Engineer: The target is a transcriptional regulator from Gammaproteobacteria, possibly one domain of it: MKARIGIMSNALVQKYMLAIASGKYHREADEPKIWFVSINALGQILNPENIALLRLMTKHQPETISELAALSNRQLSNLSVTLQTLNGHGFVELIKTGRKVKPKALYTDFEIIVDSAFEARINAA

The starting nanobody, numbered sequentially along its chain, is: AVQLQASGGGFVQPGGSLRLSCAASGFTFSNYIMGWFRQAPGKEREFVSAIFQDGGITYYADSVKGRFTISRDNSKNTVYLQMNSLRAEDTATYYCAAIRLVGYRGSEPEYYWGQGTQVTVSS

Backbone model:
């Protein structure tokens, strides 16, 4: 499952939202759903360790966070924080079943898009 | 009918804090980017902050970065703006907006504007 991730600076996001809300810009169907302010911000969330974690979840499909902690050799408290962060950025779904929480990776492959043509369209709008 | 109802504005002294709320109804809230904009009298509406999807991705205007914090609670269909260290230049009517995420089929339209709430920062 591949995520399309876009980069949109604070200055650009301001123009993007105003252009859409004023009817001056119409988005294409293939526009990324996941956005980061910078490549650096993306790298803090989608680092090598977290990518490995997402792939581990897909490969083994643990039923609980405790099982994932054992598989990943991570402390449960640290893992829970990481999973909440990944969940908030749209990379992980946390499925509650009774007292248990199943962590599910939504993506294992990633396409990072830094598109000057996109930026030009927003700035011209 | 779609509604975006902003509240929590008021009068505050410089350095004070306010928390704005914007309650949404009539659309699938989780499919929308939520944003705050503001407009002072005689000035153009300007961007303040935005929050994407489930709250992991936030944006701030340079003038508010470090002082304001946007958050959302999808279970309550509400976006918040915590405003700290308020300055006279923050005086404006604050509006929330909803912009539909690409790739979601949903009831249109692509965007909504809410009613504003007044924030006045003065000694």
């Amino acid at each position: 499952m591949k995520a399309r991730i876009g980069i949109m600076s604070n200055a650009l996001v301001q123009k993007y939202m105003l252009a859409i809300a004023s009817g001056k810009y119409h988005r294409e169907a293939d526009e990324p759903k996941i956005w980061f302010v910078s490549i650096n911000a993306l790298g803090q969330i989608l680092n090598p360790e977290n990518i490995a974690l997402l792939r581990l979840m897909t490969k083994h499909q643990p039923e609980t966070i405790s099982e994932l902690a054992a598989l990943s050799n991570r402390q449960l408290s640290n893992l829970s924080v990481t999973l909440q962060t990944l969940n908030g950025h749209g990379f992980v779904e946390l499925i509650k079943t009774g007292r248990k929480v199943k962590p599910k990776a939504l993506y294992t492959d990633f396409e990072i898009i830094v598109d000057s043509a996109f930026e030009a369209r927003i700035n011209a709008a | 009918a779609v509604q975006l109802q902003a509240s929590g504005g008021g009068f505050v002294q410089p350095g004070g804090s306010l928390r704005l709320s914007c309650a949404a109804s009539g659309f699938t809230f989780s499919n929308y980017i939520m944003g705050w904009f503001r407009q002072a009298p005689g000035k153009e509406r300007e961007f303040v902050s935005a929050i994407f999807q489930d709250g992991g991705i936030t944006y701030y205007a340079d003038s508010v970065k470090g002082r304001f914090t946007i958050s959302r609670d999808n279970s309550k269909n509400t976006v918040y703006l915590q405003m700290n260290s308020l300055r006279a230049e923050d005086t404006a009517t604050y509006y929330c907006a909803a912009i539909r995420l690409v790739g979601y089929r949903g009831s249109e339209p692509e965007y909504y504007w809410g009613q504003g709430t007044q924030v006045t920062v003065s000694s």

Analyst: Every structure and binding outcome here is predicted by computation rather than measured.

Engineer: G56Y+Y59F changes binder G56, whose backbone hydrogen-bonds to target G88 and H89, and Y59, which bonds to target M8's backbone and touches N10, V13 and V37. Does it give better affinity than the start?

Analyst: No, predicted affinity is about equal, so the start stays. Phenylalanine lacks tyrosine's hydrogen-bonding hydroxyl, but the pose is too uncertain to assign new contacts.

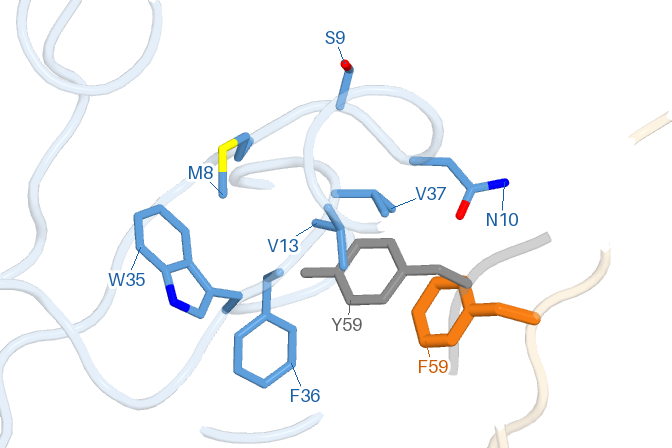
Y59F near target M8, N10 and V13, with the old side chain gray, the new orange and target residues blue. Throughout, dashed lines are the polar contacts of just the one model drawn; only those that persist from model to model count as bonds in the text.

Engineer: V102R+E110W changes V102, against target R27, A29 and E31, and E110, which touches target I20 and salt-bridges R27. True or false: it binds less tightly.

Analyst: True, as modelled. No reliable pose emerges, but removing an acid and adding a positive charge beside target R27 may be unfavorable.

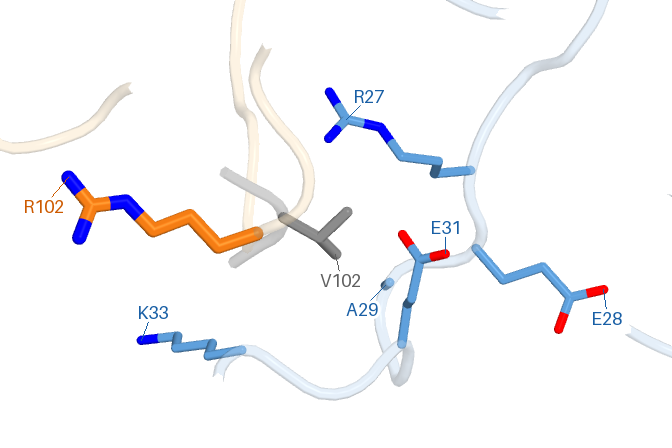
V102R overlaid on the earlier pose, near target R27, A29 and E31.

Engineer: In G35V+I57M, the original glycine grazes target M17 and the isoleucine rests on target W35 and H89. Does affinity go up or down?

Analyst: Neither direction, the predictions suggest. Methionine keeps position 57 hydrophobic, though neither new side chain can be placed confidently.

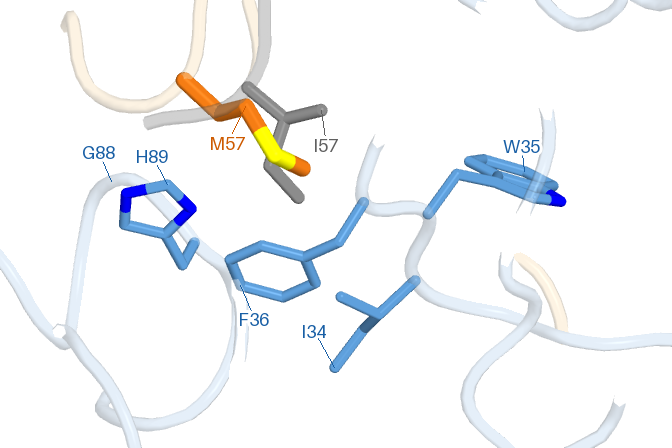
I57M near target W35 and H89.

Engineer: G56Y+Y111L replaces the glycine bonded to target G88 and H89, and the tyrosine against target I20 and A21. Would it bind any differently?

Analyst: Yes, more weakly in the prediction, with no dependable pose. Leucine may cover that helical patch less well, but its effect isn't isolated.

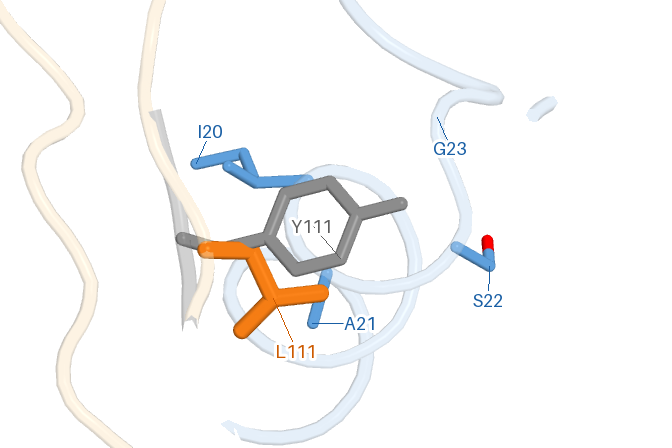
Y111L overlaid on the earlier pose, near target I20 and A21.

Engineer: Suppose Q53E+I57L is present, where Q53 brushes target K33 and I57 meets target W35 and H89. Is this a poorer binder?

Analyst: Yes, it is predicted to be poorer. The geometry is uncertain, so contacts don't explain why.

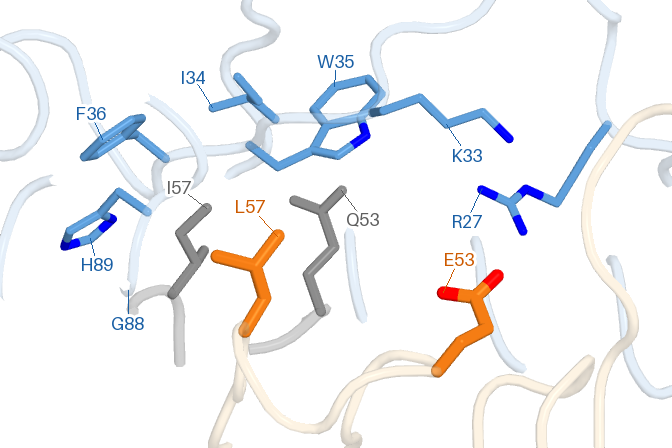
Q53E+I57L near target K33, W35 and H89.

Engineer: Rate I57M+E110W, which alters the isoleucine on target W35 and H89 and the glutamate paired with target R27.

Analyst: Most likely harmful to predicted binding. The pose is unresolved, but I57M is tolerated alongside G35V, so suspicion falls on losing the salt bridge.

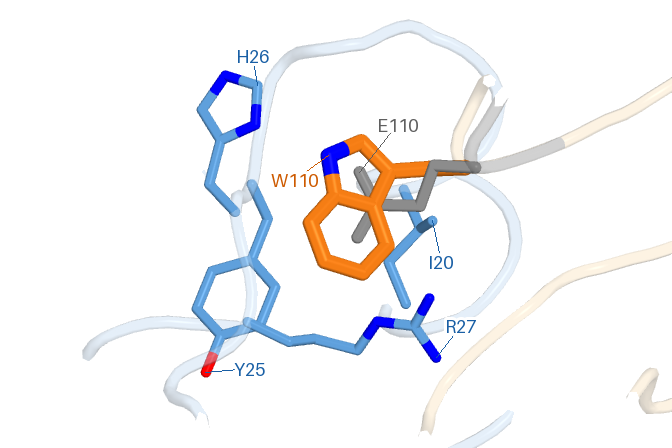
E110W overlaid on the earlier pose, near target I20 and R27.

Engineer: V102D+Y111F changes the valine beside target R27, A29 and E31 and the tyrosine on target I20 and A21. Does it give better affinity?

Analyst: No, poorer computed affinity. Aspartate might be repelled by target E31, though there is no trustworthy pose to support that.

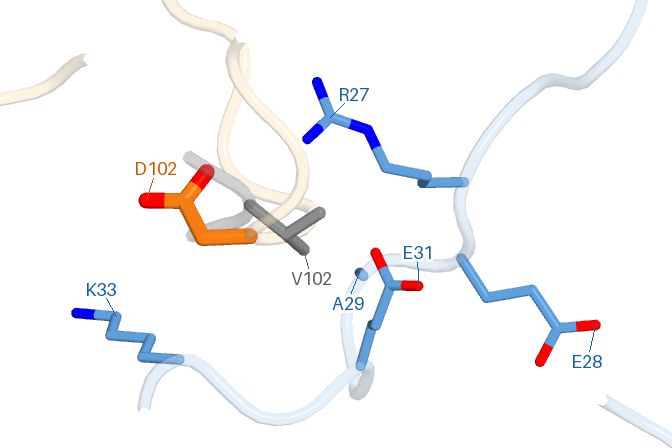
V102D overlaid on the earlier pose, near target R27 and E31.

Engineer: V102L+Y111A replaces those same two binder residues. True or false: it binds less tightly.

Analyst: False; predicted binding is roughly equal, and the start remains the best design so far. L102 only skims target K33 and H89, while A111 still touches target A21. In this pairing, the ring at 111 seems dispensable.

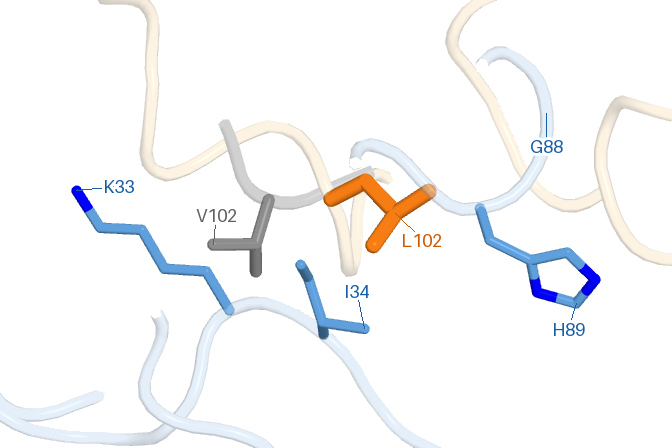
V102L near target K33 and H89, with the old binder overlaid on the new pose.

Engineer: E110F+Y111L changes two residues touching target I20, the first also paired with target R27. Which way does it push affinity?

Analyst: Down, by prediction. New contacts are unclear, but phenylalanine cannot form the salt bridge, which may contribute.

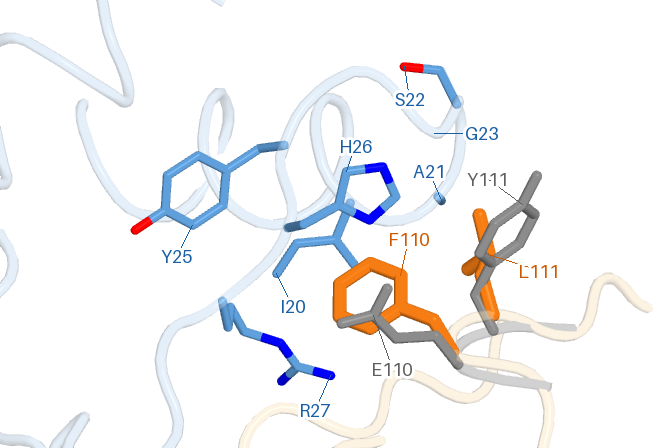
E110F+Y111L overlaid on the earlier pose, near target I20, A21 and R27.

Engineer: G103L+Y111M replaces a glycine just reaching target K33 and the tyrosine on target I20 and A21. Would binding differ?

Analyst: Yes, it is expected to be weaker. Without a settled pose, the cause stays open.

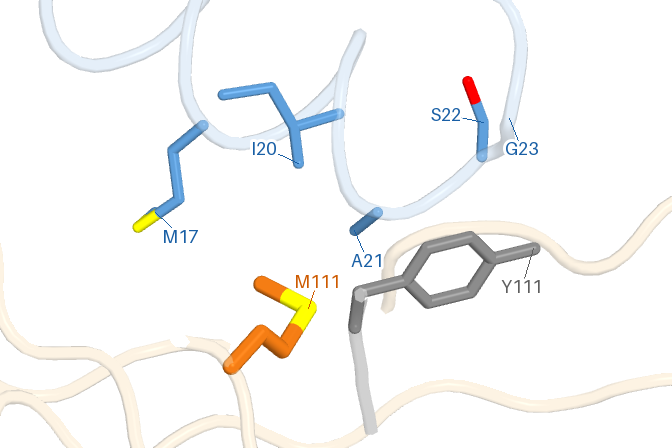
Y111M near target I20 and A21.

Engineer: Suppose the design has L101R+V102W, where L101 lightly contacts target R27 and K33, and V102 lies against target R27, A29 and E31. Is it poorer?

Analyst: No, it is predicted to bind far better, and becomes the best design so far. In CDR3, W102 hydrogen-bonds to target Y16 and lies against Y16, K33 and W35, while binder R101 only grazes target R27. The broad indole plausibly suits these aromatic rings and lysine's hydrocarbon stem, though neither substitution is tested alone.

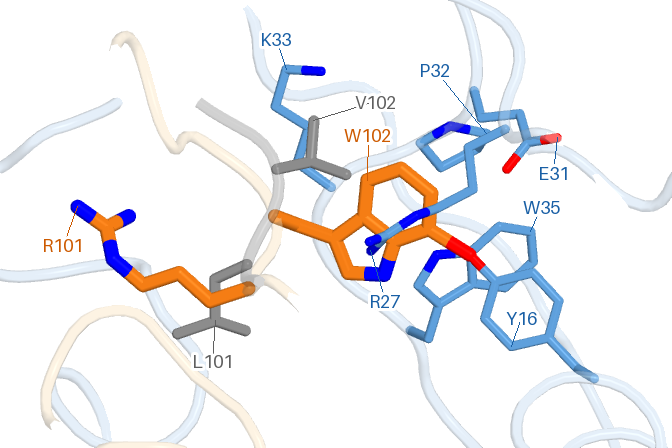
L101R+V102W near target Y16, R27, K33 and W35, with the old binder overlaid on the new pose.

Engineer: Rate F52V+Y59A on that design, where CDR2's F52 now touches target M17 and its Y59 touches target V13.

Analyst: Harmful, the predictions suggest. The binder sits differently, with V52 against target Q14 and L18, and A59 scarcely reaching target L18. Removing both rings probably takes away support along the target helix.

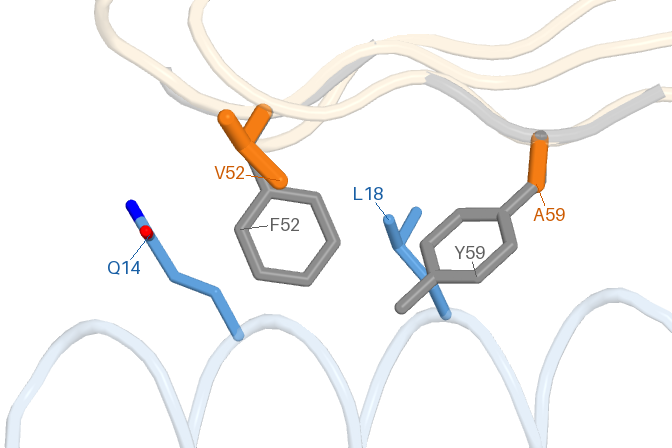
F52V+Y59A near target Q14 and L18, with the old binder overlaid on the new pose.

Engineer: R100W+W102F changes R100, backbone-bonded to target R27 but close to its like charge, and the tryptophan on target Y16, K33 and W35. Does affinity improve?

Analyst: No, modelled affinity is poorer. W100 keeps the backbone bond, and F102 keeps those neighbors but loses the hydrogen bond to target Y16. The smaller ring at 102 or the bulk at 100 may outweigh any relief from repulsion.

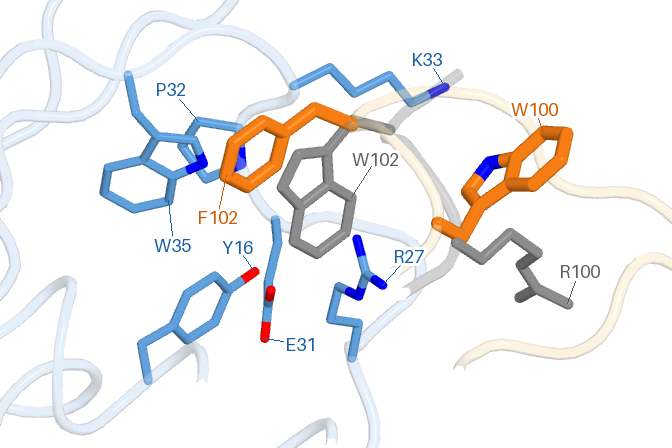
R100W+W102F near target Y16, R27, K33 and W35.

Engineer: D54L+R100N replaces an aspartate skimming target N87 and G88, and that same arginine beside target R27. True or false: it binds less tightly.

Analyst: False; it is predicted to bind more tightly, and both substitutions carry forward. L54 settles against target N87 and G88, while N100 keeps the backbone bond to target R27 without the like charge. Either could help. Binder F52 also gains target W35, and R101 bonds to target K33's backbone. W102 loses its contacts with target Y16, so those appear nonessential.

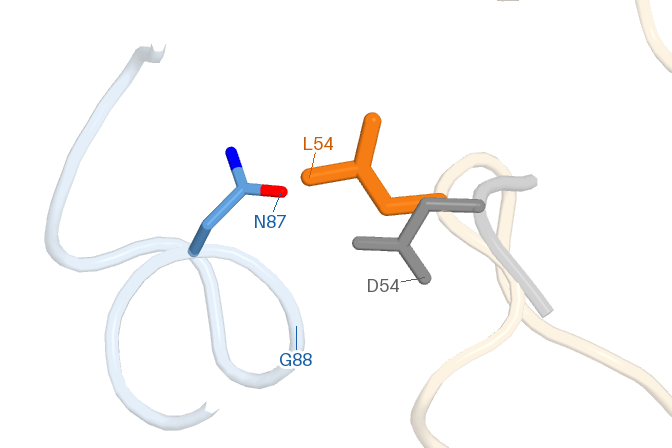
D54L near target N87 and G88.

Engineer: R101K+Y111L changes the arginine bonded to target K33 and the tyrosine now on target A21 and G23. Does affinity rise or fall?

Analyst: Predicted affinity falls sharply. K101 loses the backbone bond and only brushes target R27, and L111 keeps only target A21. Contacts shift elsewhere too, with binder F52 and Y59 leaving target M17. Lysine preserves charge, so arginine's reach and bonding geometry may matter, but Y111L could share the blame.

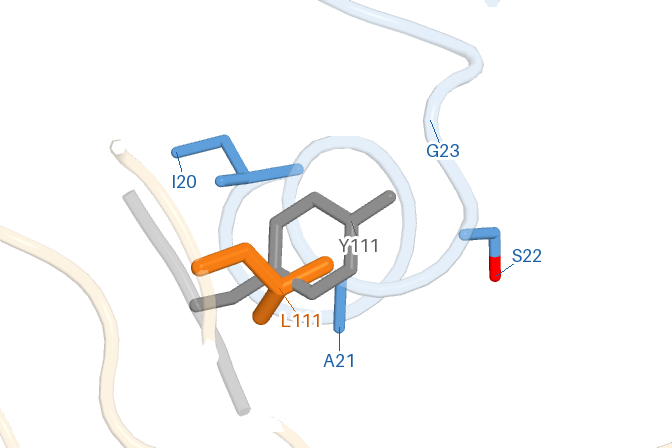
Y111L near target I20, A21 and G23.

Engineer: F52V+I99L alters F52, on target M17 and W35, and I99, on target M17 and A21. Would it bind differently from the best design so far?

Analyst: Yes, far more weakly, as computed. V52 merely grazes target G88, L99 touches target M17 and I20, and R101 loses its bond to target K33. Both designs with F52V fare worse, suggesting valine is too short for this hydrophobic patch.

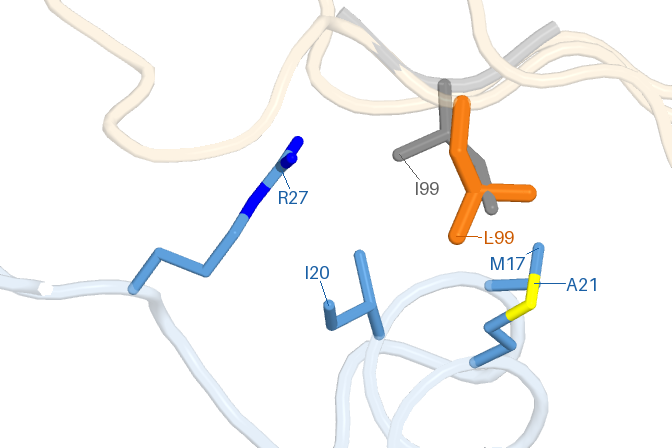
I99L near target M17, I20 and A21.

Engineer: Suppose W102V+E110D replaces the tryptophan on target K33 and the glutamate on target I20 and R27. Is the binder poorer?

Analyst: Yes, poorer in the prediction. V102 hardly reaches target K33, and D110 keeps the salt bridge but loses target I20. Both side chains are shorter, so reduced packing is a likely cause.

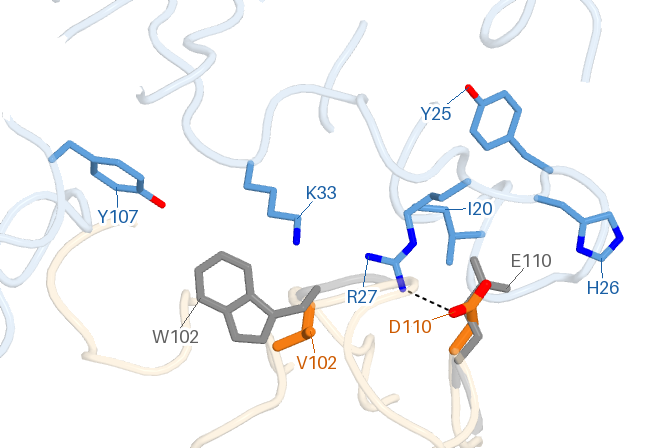
W102V+E110D near target I20, R27 and K33.

Engineer: Rate F52M+G56L, where F52 lies on target M17 and W35, and G56 now has no consistent target contact.

Analyst: Most likely beneficial to predicted binding, and both are kept. M52 retains target W35, while L56 adds contact with target T85 and G88. Flexible methionine may supply reach that valine lacks, and leucine may bury more of the helix surface; their shares can't be separated.

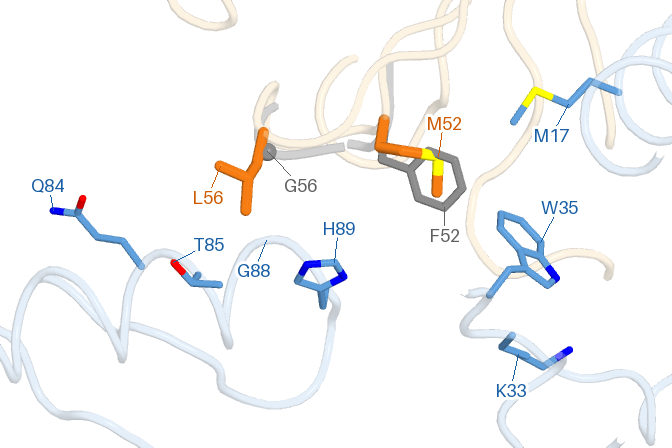
F52M+G56L near target M17, W35, T85 and G88.

Engineer: Which design is best overall?

Analyst: The one carrying F52M+D54L+G56L+R100N+L101R+V102W, predicted to bind far better than the start, with a confidently modelled interface: AVQLQASGGGFVQPGGSLRLSCAASGFTFSNYIMGWFRQAPGKEREFVSAIMQLGLITYYADSVKGRFTISRDNSKNTVYLQMNSLRAEDTATYYCAAINRWGYRGSEPEYYWGQGTQVTVSS

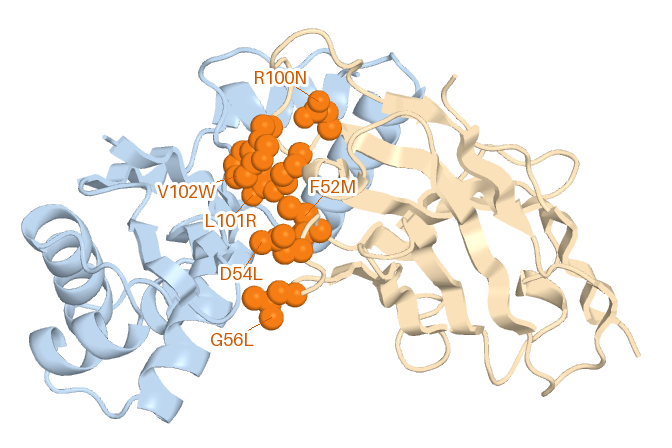
The whole final complex, target pale blue and binder pale orange, with side chains that differ from the start as orange spheres.

Engineer: What does this target want from a binder?

Analyst: The predictions favor hydrophobic cover over the target helix bearing V13, M17, L18, I20 and A21. Binder I33, Y59, I99 and Y111 supply it, along with framework F37, F47 and W113. In CDR2, they favor a long nonpolar side chain at 52 against target W35, and leucines at 54 and 56 against target T85, N87 and G88.

In CDR3, they favor neutral asparagine at 100 beside target R27, arginine at 101 and tryptophan at 102 engaging target K33, and glutamate at 110 pairing with target R27.

They disfavor designs with valine at 52, aromatics at 110, leucine at 111, or a smaller replacement for W102. Since the substitutions come in pairs, each single-position preference remains an inference.